Mutational analysis of a minibinder against a rhodanese-related sulfurtransferase

The target is a rhodanese-related sulfurtransferase from Gammaproteobacteria, or possibly one domain of it. Its binding site spans helices and loops, combining exposed nonpolar side chains with two acidic patches.

Target sequence: MHSTVVRPKPATSAEALAHFQRLMAFETDCWDVHYALNHNLQDFVLLDVRSLDTAKKGYIAGATLLPYPTINETTLSSYPDDTVFVVYCAGPHCNATEKAAVKLARLGRAVKKMIGGVTGWIDEGFELISDV

Starting sequence of the 90-residue binder: GLSPEEVLAELKYEIFMFHARLDFAGSRFEMKMEYLIDQTAELIASGQLTPKTAQQQKDAMELVTESYKEHVPYIYALHKRRKASILARL

Predicted complex (target, then binder):
């Protein structure tokens, strides 16, 4: 019997090397996003990919609320083909960012994950806005 | 309104978070710079380091540096504000 730690099996060593050496190509962080928003350097679209009910209680000013299940060709049609998307969700235990990123990548869109999500944003001392 | 005991506990937590934020900021800076250094090494090895790609690498490294120069003072300012806020609740 194998544990669920090693099943699924790890990637090959070559795949792991490529993945871990290229983290900055897949990820951004809360400080970089905050810095860009506060310096008028927002050359990306920030997506909160949580459910609307959750997001309305506290989200990043400048984010578009776009739940990951709703991402498709139609919902992305207003964004130029060269748009860079940055996706975030609740925090390190939320996989909605990966689900959103897969959908965006399958549609040919550039995407990065903001690591830490809302938890990381709060941990950095940054504010949220709410619709309520 | 906090008890002195509650204020002391909140101050200890703020000290912990201050150090955690500084450590994270430094770690992210190092990772970003190392990525750019490694990317530049790849350009050299593949014969793709041109004046244009070299300038792009220089610009990216400068942006990472300028961002970090603002991150650290932000963390210090936040720490000062949080301590004042906690002490005001005595």
């Amino acid at each position: 019997m194998h544990s669920t730690v090693v099943r699924p099996k790890p990637a090959t060593s070559a795949e792991a090397l490529a993945h871990f050496q290229r983290l900055m190509a897949f990820e951004t962080d809360c400080w970089d996003v905050h810095y860009a928003l506060n310096h008028n350097l927002q050359d990306f679209v920030l997506l909160d990919v949580r459910s609307l009910d959750t997001a309305k209680k506290g989200y990043i000013a400048g984010a578009t609320l776009l739940p990951y299940p709703t991402i498709n060709e139609t919902t992305l049609s207003s964004y130029p083909d060269d748009t860079v998307f940055v996706v975030y969700c609740a925090g390190p235990h939320c996989n909605a960012t990966e689900k959103a990123a897969v959908k965006l990548a399958r549609l040919g869109r550039a995407v990065k994950k903001m690591i830490g999500g809302v938890t990381g944003w709060i941990d950095e001392g940054f504010e949220l806005i709410s619709d309520v | 309104g906090l008890s002195p005991e509650e204020v002391l506990a909140e101050l200890k937590y703020e000290i912990f978070m201050f150090h955690a934020r500084l450590d994270f900021a430094g770690s992210r800076f190092e990772m970003k710079m190392e990525y750019l250094i490694d990317q530049t090494a790849e350009l050299i090895a593949s014969g793709q380091l041109t004046p244009k790609t070299a300038q792009q690498q220089k610009d990216a490294m400068e942006l990472v540096t300028e961002s970090y120069k603002e991150h650290v003072p932000y963390i210090y300012a936040l720490h000062k504000r949080r301590k004042a806020s906690i002490l005001a609740r005595l």

Initially, binder helix 1 rests M31 and Y35 against target M24, while its R28 and K32 pair with the acidic patch around target D29. Helix 2 lays S67, E70, H71 and Y74 along target W31 and reaches the second patch, around target E124. Target residues are labelled as such throughout, and all others belong to the binder.

Every structure and outcome here comes from computational prediction, and none is measured in the laboratory. Each candidate is built on the baseline, the best design up to that point, and compared with it.

1. For binding to the target, E10→Q, D38→N and Q39→E are together predicted to be beneficial. These helix 1 mutations remove two negative charges and add one, at positions with no persistent target contact before or after. Nearby, Y35 gains packing against target A25, which may reflect a small adjustment of the helix, although no single mutation can be credited. This candidate becomes the baseline.

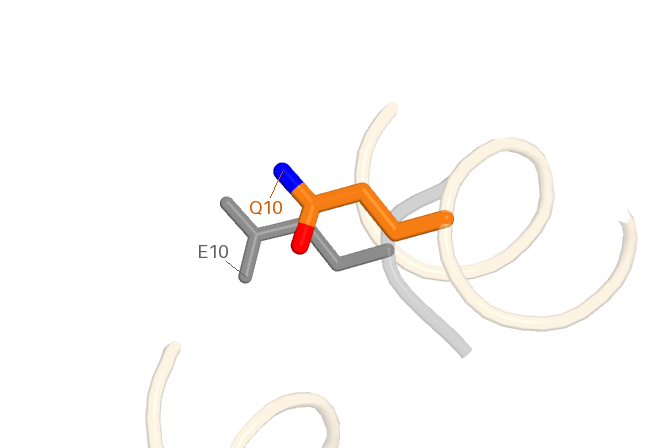
The E10→Q site, with the old side chain in gray and the new in orange; target residues, blue in close-ups, are too distant to appear here. Here and below, any dashes link polar atoms that lie close in one sampled model; a bond that most other predictions lack is treated as absent in the text.

2. The modelled interaction of the F18→H, G26→E variant gains strength over the baseline. Both helix 1 positions remain out of steady contact with the target, while L63 on helix 2 comes to lie against target L41. Glutamate generally suits a helix better than glycine, so a steadier helix is one possible cause, but the contacts do not establish it. Both mutations are carried forward.

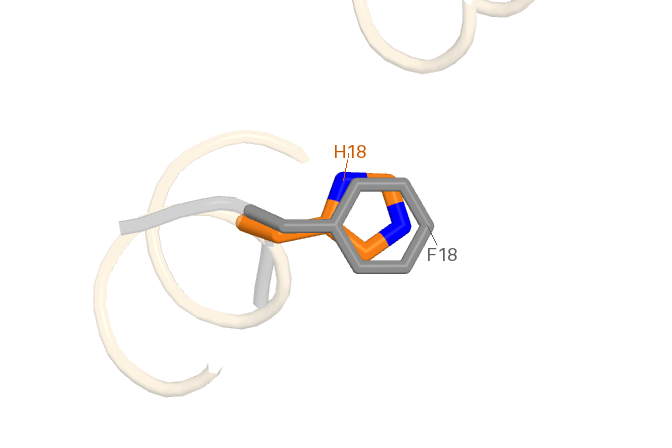
The F18→H site, with no target residue near enough to show.

3. After Y35→L and E70→Y, the binder is expected to bind far more loosely. On helix 1, leucine still meets target M24 and also reaches target Q21, but lacks the broad face of tyrosine. On helix 2, Y70 preserves the packing against target W31 and target Y35 while losing the hydrogen bond to target H39. L63 also leaves target L41. Either the missing ring or the missing bond could be responsible, and the baseline stands.

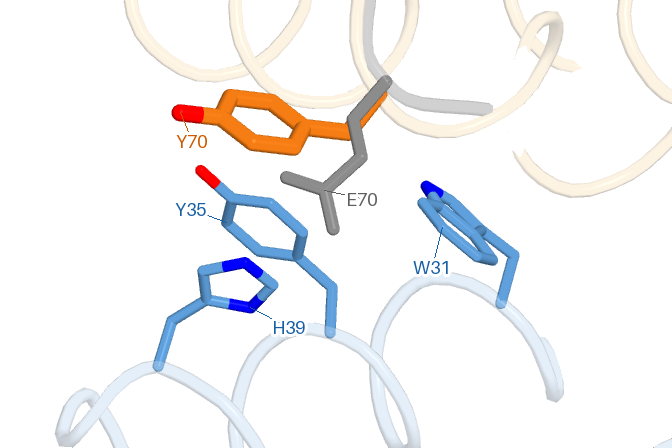
E70→Y beside target residues W31, Y35 and H39.

4. The pair L63→K and R82→K is computed to be roughly neutral for binding. K63 gives up the nonpolar contacts with target Y35 and target L41, and K82 drops the hydrogen bond to the backbone of target I122. Y74 also loses its bond to the backbone of target E124. The two mutated positions flank the contact surface of helix 2 and appear to tolerate lysine in this setting. Neither mutation is kept.

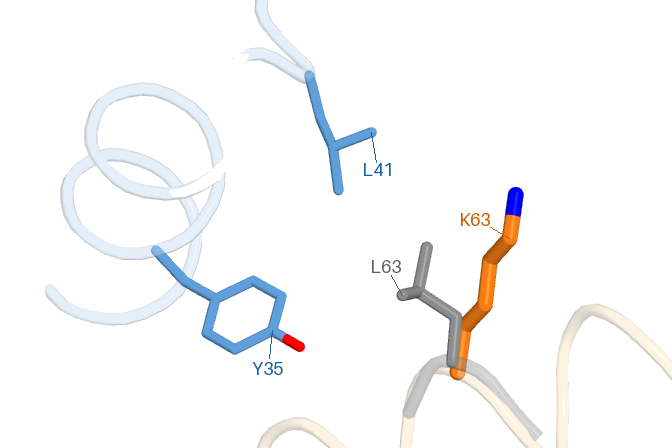
L63→K with target residues Y35 and L41.

5. With V7→A and S27→T, the predicted interaction is stronger than that of the baseline. Neither helix 1 position engages the target consistently in either form. On the other helix, R82 adds a hydrogen bond to the backbone of target D123, but the contacts do not explain how the mutations would bring this about. Both enter the baseline.

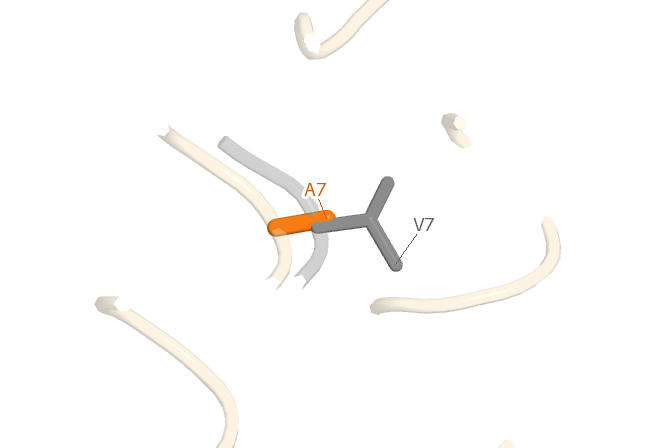
The V7→A site, with no target residue within drawing distance.

6. After R28→K, Y74→Q and L78→I, looser binding is predicted. K28 keeps the salt bridge to target D29 and trades target E27 for target D32, but no longer lies against target M24. Q74 retains its aromatic neighbours yet loses the backbone hydrogen bond to target G125, whereas I78 packs much as leucine does. F24, M31 and K32 also shed packing contacts. A new salt bridge from R82 to target D123 apparently fails to compensate, suggesting that fit matters as well as charge. The candidate is set aside.

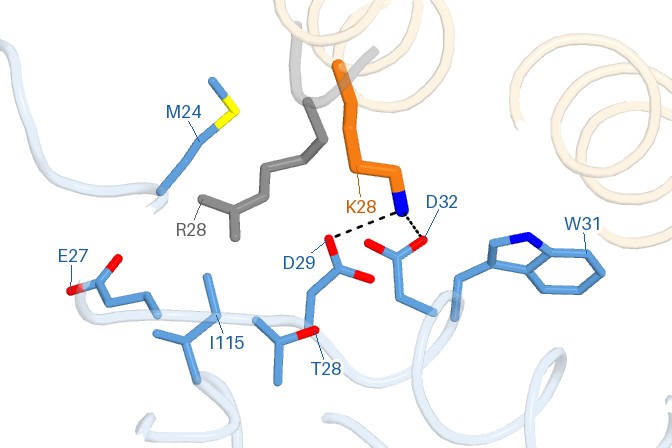
R28→K among target residues M24, E27, T28, D29, W31, D32 and I115.

7. For target binding, M17→I, Y35→L and E66→D are predicted to be strongly detrimental. Position 17 loses only a glancing contact with target D123, and position 66 grazes target Y35 in both forms. The main difference is at binder position 35, where tyrosine covers target M24 and target A25 but leucine only brushes the methionine. Reduced nonpolar coverage is the likeliest cause, though K32 also stops packing against target D32. The baseline is unchanged.

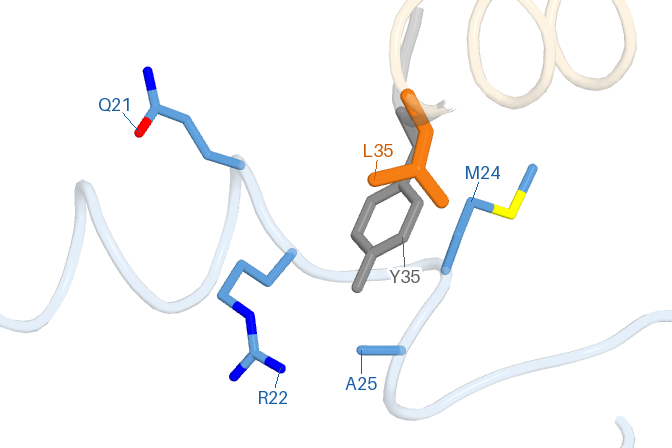
Binder Y35→L facing target residues Q21, R22, M24 and A25.

8. The computed interaction of the R28→H, M31→L, L78→K variant loses much strength against the baseline. Histidine, shorter than arginine and mostly uncharged, offers a hydrogen bond to target D29 in place of salt bridges to target E27 and target D29. L31 holds target M24 but loses target L23, and S67 and Y74 each give up backbone hydrogen bonding. These losses seem to outweigh the salt bridge that K78 forms with target E124. None of the mutations is retained.

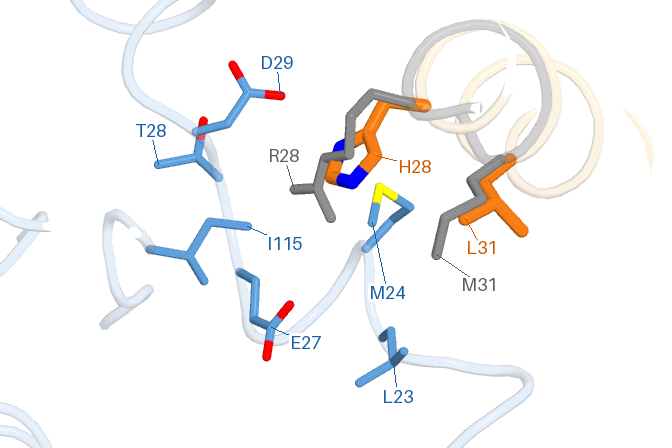
R28→H and M31→L with target residues L23, M24, E27, T28, D29 and I115.

9. Following H71→R, Y74→H and R82→K, the binder is expected to bind more loosely. R71 stays against target W31 and adds salt bridges to target D29 and target E124. However, the shorter H74 misses the backbone of target G125, K82 forfeits the backbone bonds to target I122 and target D123, and R28 loses its bridge to target E27. New charge pairs again appear unable to replace the existing network, and the baseline remains.

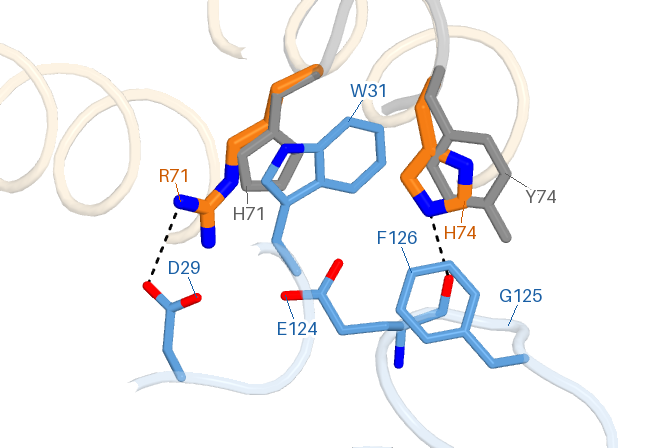
Y74→H and H71→R near target residues D29, W31, E124, G125 and F126.

10. The combination of H71→I and Y74→P is modelled as severely detrimental to binding. In the baseline, both rings lie against target W31, and Y74 also meets target F126 and hydrogen-bonds to the adjoining loop. The variant cannot be placed reliably on the target, so its contacts are unknown. Both rings are gone, and proline, which lacks a backbone amide hydrogen, may also distort helix 2. The candidate is discarded.

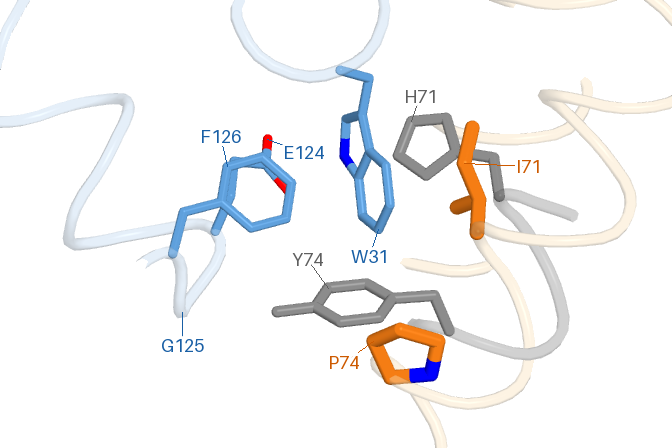
Y74→P and H71→I shown with target residues W31, E124, G125 and F126.

11. With M31→W, K32→L and Y35→L, the predicted interaction is far weaker than that of the baseline. The original residues gather around target M24, and K32 forms salt bridges with target D29 and target D32. No dependable binding arrangement emerges for the variant. Leucine cannot supply those bridges and tryptophan may crowd the patch, but the effects cannot be separated. The baseline is kept.

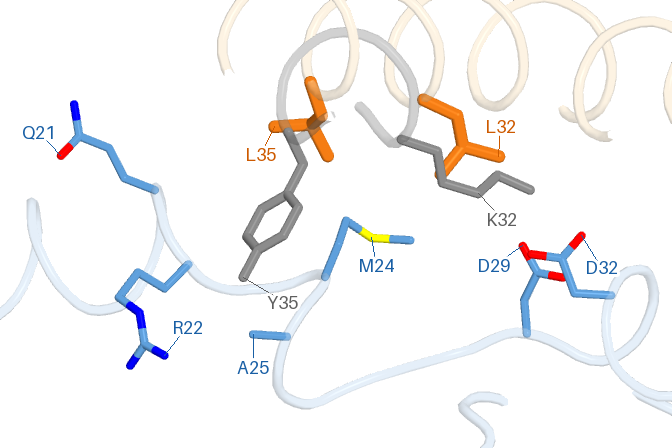
Binder Y35→L and K32→L with target residues Q21, R22, M24, A25, D29 and D32.

12. After R28→Q and R82→L, the binder is predicted to hold the target much less tightly. Neutral Q28 hydrogen-bonds to target D29 but lacks the salt bridges and the packing against target M24. The L82 side chain cannot donate hydrogen bonds to the backbone of target I122 or target D123. Each helix thus loses a polar attachment, which plausibly explains the size of the drop. Neither mutation is adopted.

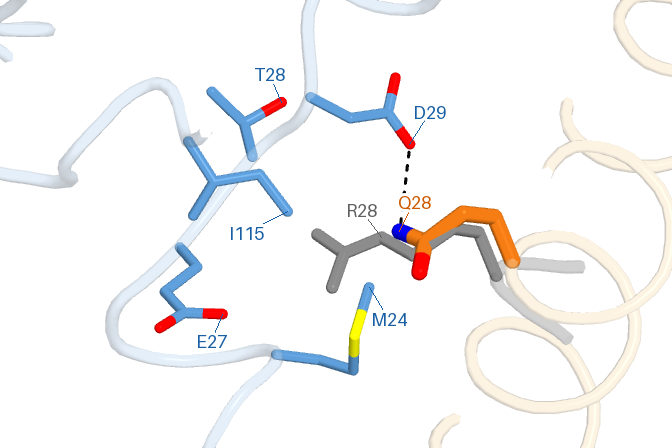
R28→Q alongside target residues M24, E27, T28, D29 and I115.

13. For binding, M31→V, Y74→V and R81→S are computed to be highly detrimental. V31 no longer reaches target L23. V74 still touches target W31 but loses target F126 and the hydrogen bonds to the target loop, while S81 gives up only a marginal contact with target G125. Valine is probably too short at these sites, and it also favors helices less than methionine does. The baseline carries on unaltered.

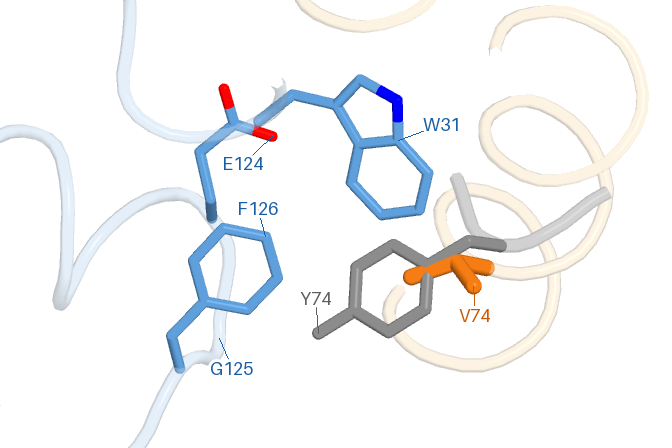
Y74→V next to target residues W31, E124, G125 and F126.

14. The modelled interaction of the R28→E, S67→T variant weakens sharply relative to the baseline. E28 places a negative charge beside target D29, replacing attraction with likely repulsion. T67 keeps the backbone hydrogen bond with target W31 and the packing against target Y35, but loses the other bond that serine makes to the tryptophan. Charge reversal is the more obvious explanation, although it is not tested alone. Both mutations are dropped.

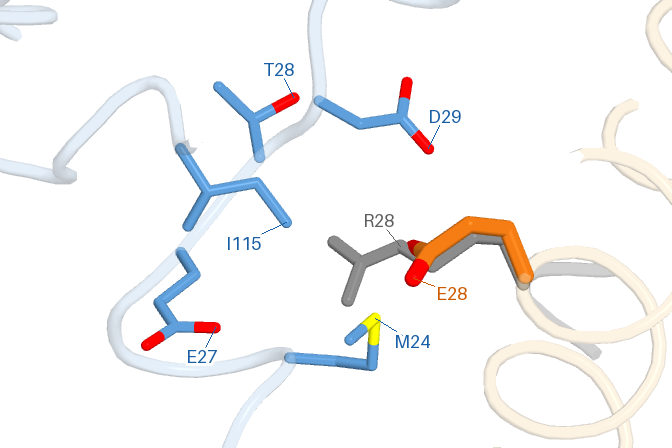
R28→E amid target residues M24, E27, T28, D29 and I115.

15. After Y13→R, the binder is expected to bind about as before. Neither side chain makes lasting contact with the target from this helix 1 position, which probably explains why exchanging an aromatic ring for a positive charge matters so little. The baseline keeps its tyrosine.

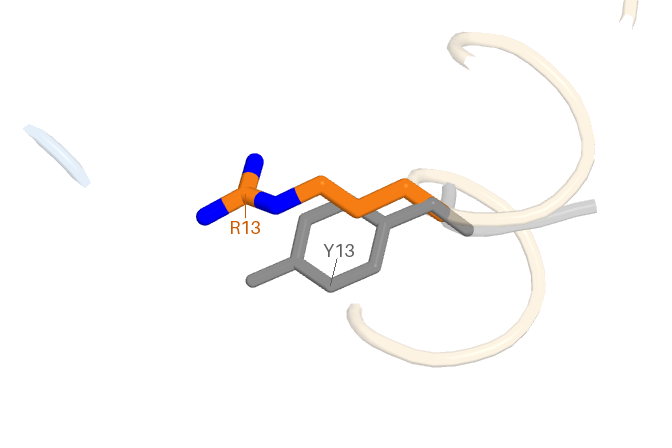
The Y13→R site, with no target residue close enough to draw.

16. Together, L63→V, E70→Q and R82→A are predicted to be very detrimental to binding. V63 falls short of target L41, Q70 keeps the hydrogen bond to target H39 but leaves target W31, and A82 loses the backbone bonds to target I122 and target D123. Y74 and L78 also lose contacts with target E124. Since candidate 4 tolerates lost contacts at positions 63 and 82, the cause may be position 70 or cumulative loosening along helix 2. The candidate is not taken further.

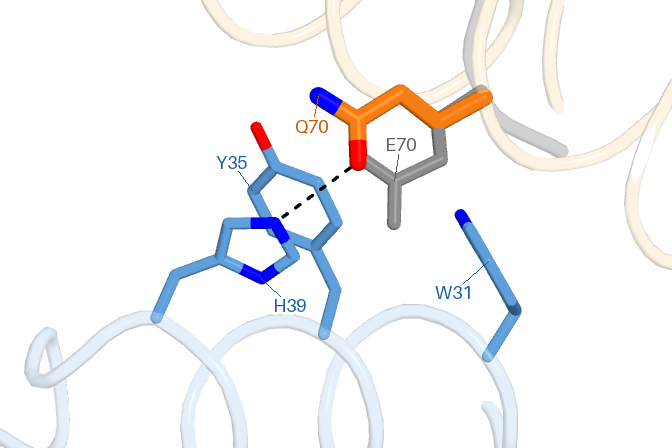
E70→Q with target residues W31, Y35 and H39.

17. The predicted interaction of the I15→E variant gains strength over the baseline. This helix 1 position has no stable target contact with either side chain, and the only change elsewhere is that K32 ceases to pack against target D32 while keeping the salt bridge. The gain belongs to this single mutation, but the contacts do not account for it. It joins the baseline.

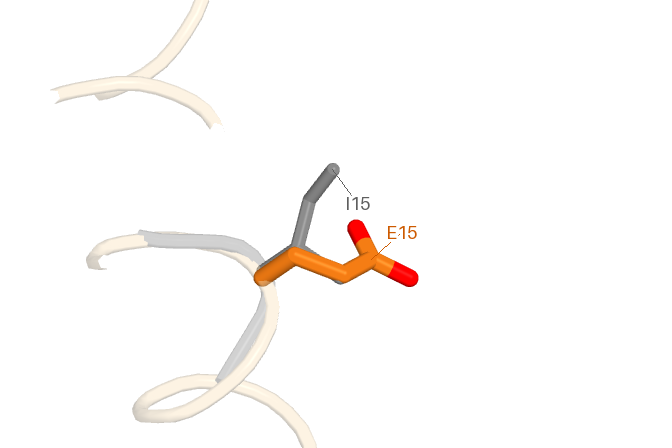
The I15→E site, with no target residue near enough to appear.

Candidate 17 is the best design overall, with this sequence: GLSPEEALAQLKYEEFMHHARLDFAETRFEMKMEYLINETAELIASGQLTPKTAQQQKDAMELVTESYKEHVPYIYALHKRRKASILARL

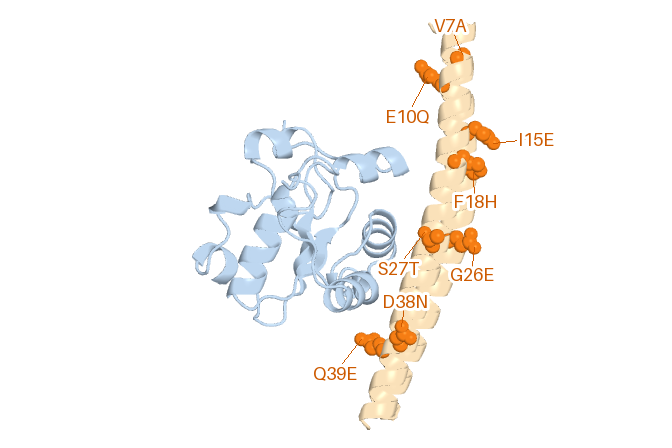
The whole final complex, with the target in pale blue, the binder in pale orange and side chains that differ from the start as orange spheres.

This design has a confidently modelled interface and is predicted to bind far better than the starting one. It carries V7→A, E10→Q, I15→E, F18→H, G26→E, S27→T, D38→N and Q39→E. All lie on helix 1 without steady target contact, so their benefit is presumably indirect. Interface residues are only ever mutated in groups, which makes their individual roles inferences.

On helix 1, the predictions favor long, positively charged side chains facing the acidic patch: R28 for target E27 and target D29, and K32 for target D29 and target D32. Every candidate that replaces R28 fares worse, even with lysine. Beside these charges, a flexible nonpolar M31 and an aromatic Y35 cover the surface around target M24. F24 adds packing against target I115, and R21 pairs with target D123, although neither is varied.

On helix 2, the predictions favor a small hydroxyl-bearing S67, an E70 that also hydrogen-bonds to target H39, and the rings of H71 and Y74, all arranged around target W31. Tyrosine appears to suit position 74 because it combines aromatic packing with reach to the target loop backbone. L63 and L78 supply nonpolar contacts and R82 donates hydrogen bonds at the margins, with some tolerance at positions 63 and 82.

The predictions disfavor combinations that shrink either interface tyrosine, neutralize or reverse the positive charges near target D29, introduce proline into helix 2, or gain salt bridges at the expense of packing and backbone hydrogen bonds. They favor preserving the contact face of both helices and seeking improvement at positions outside it.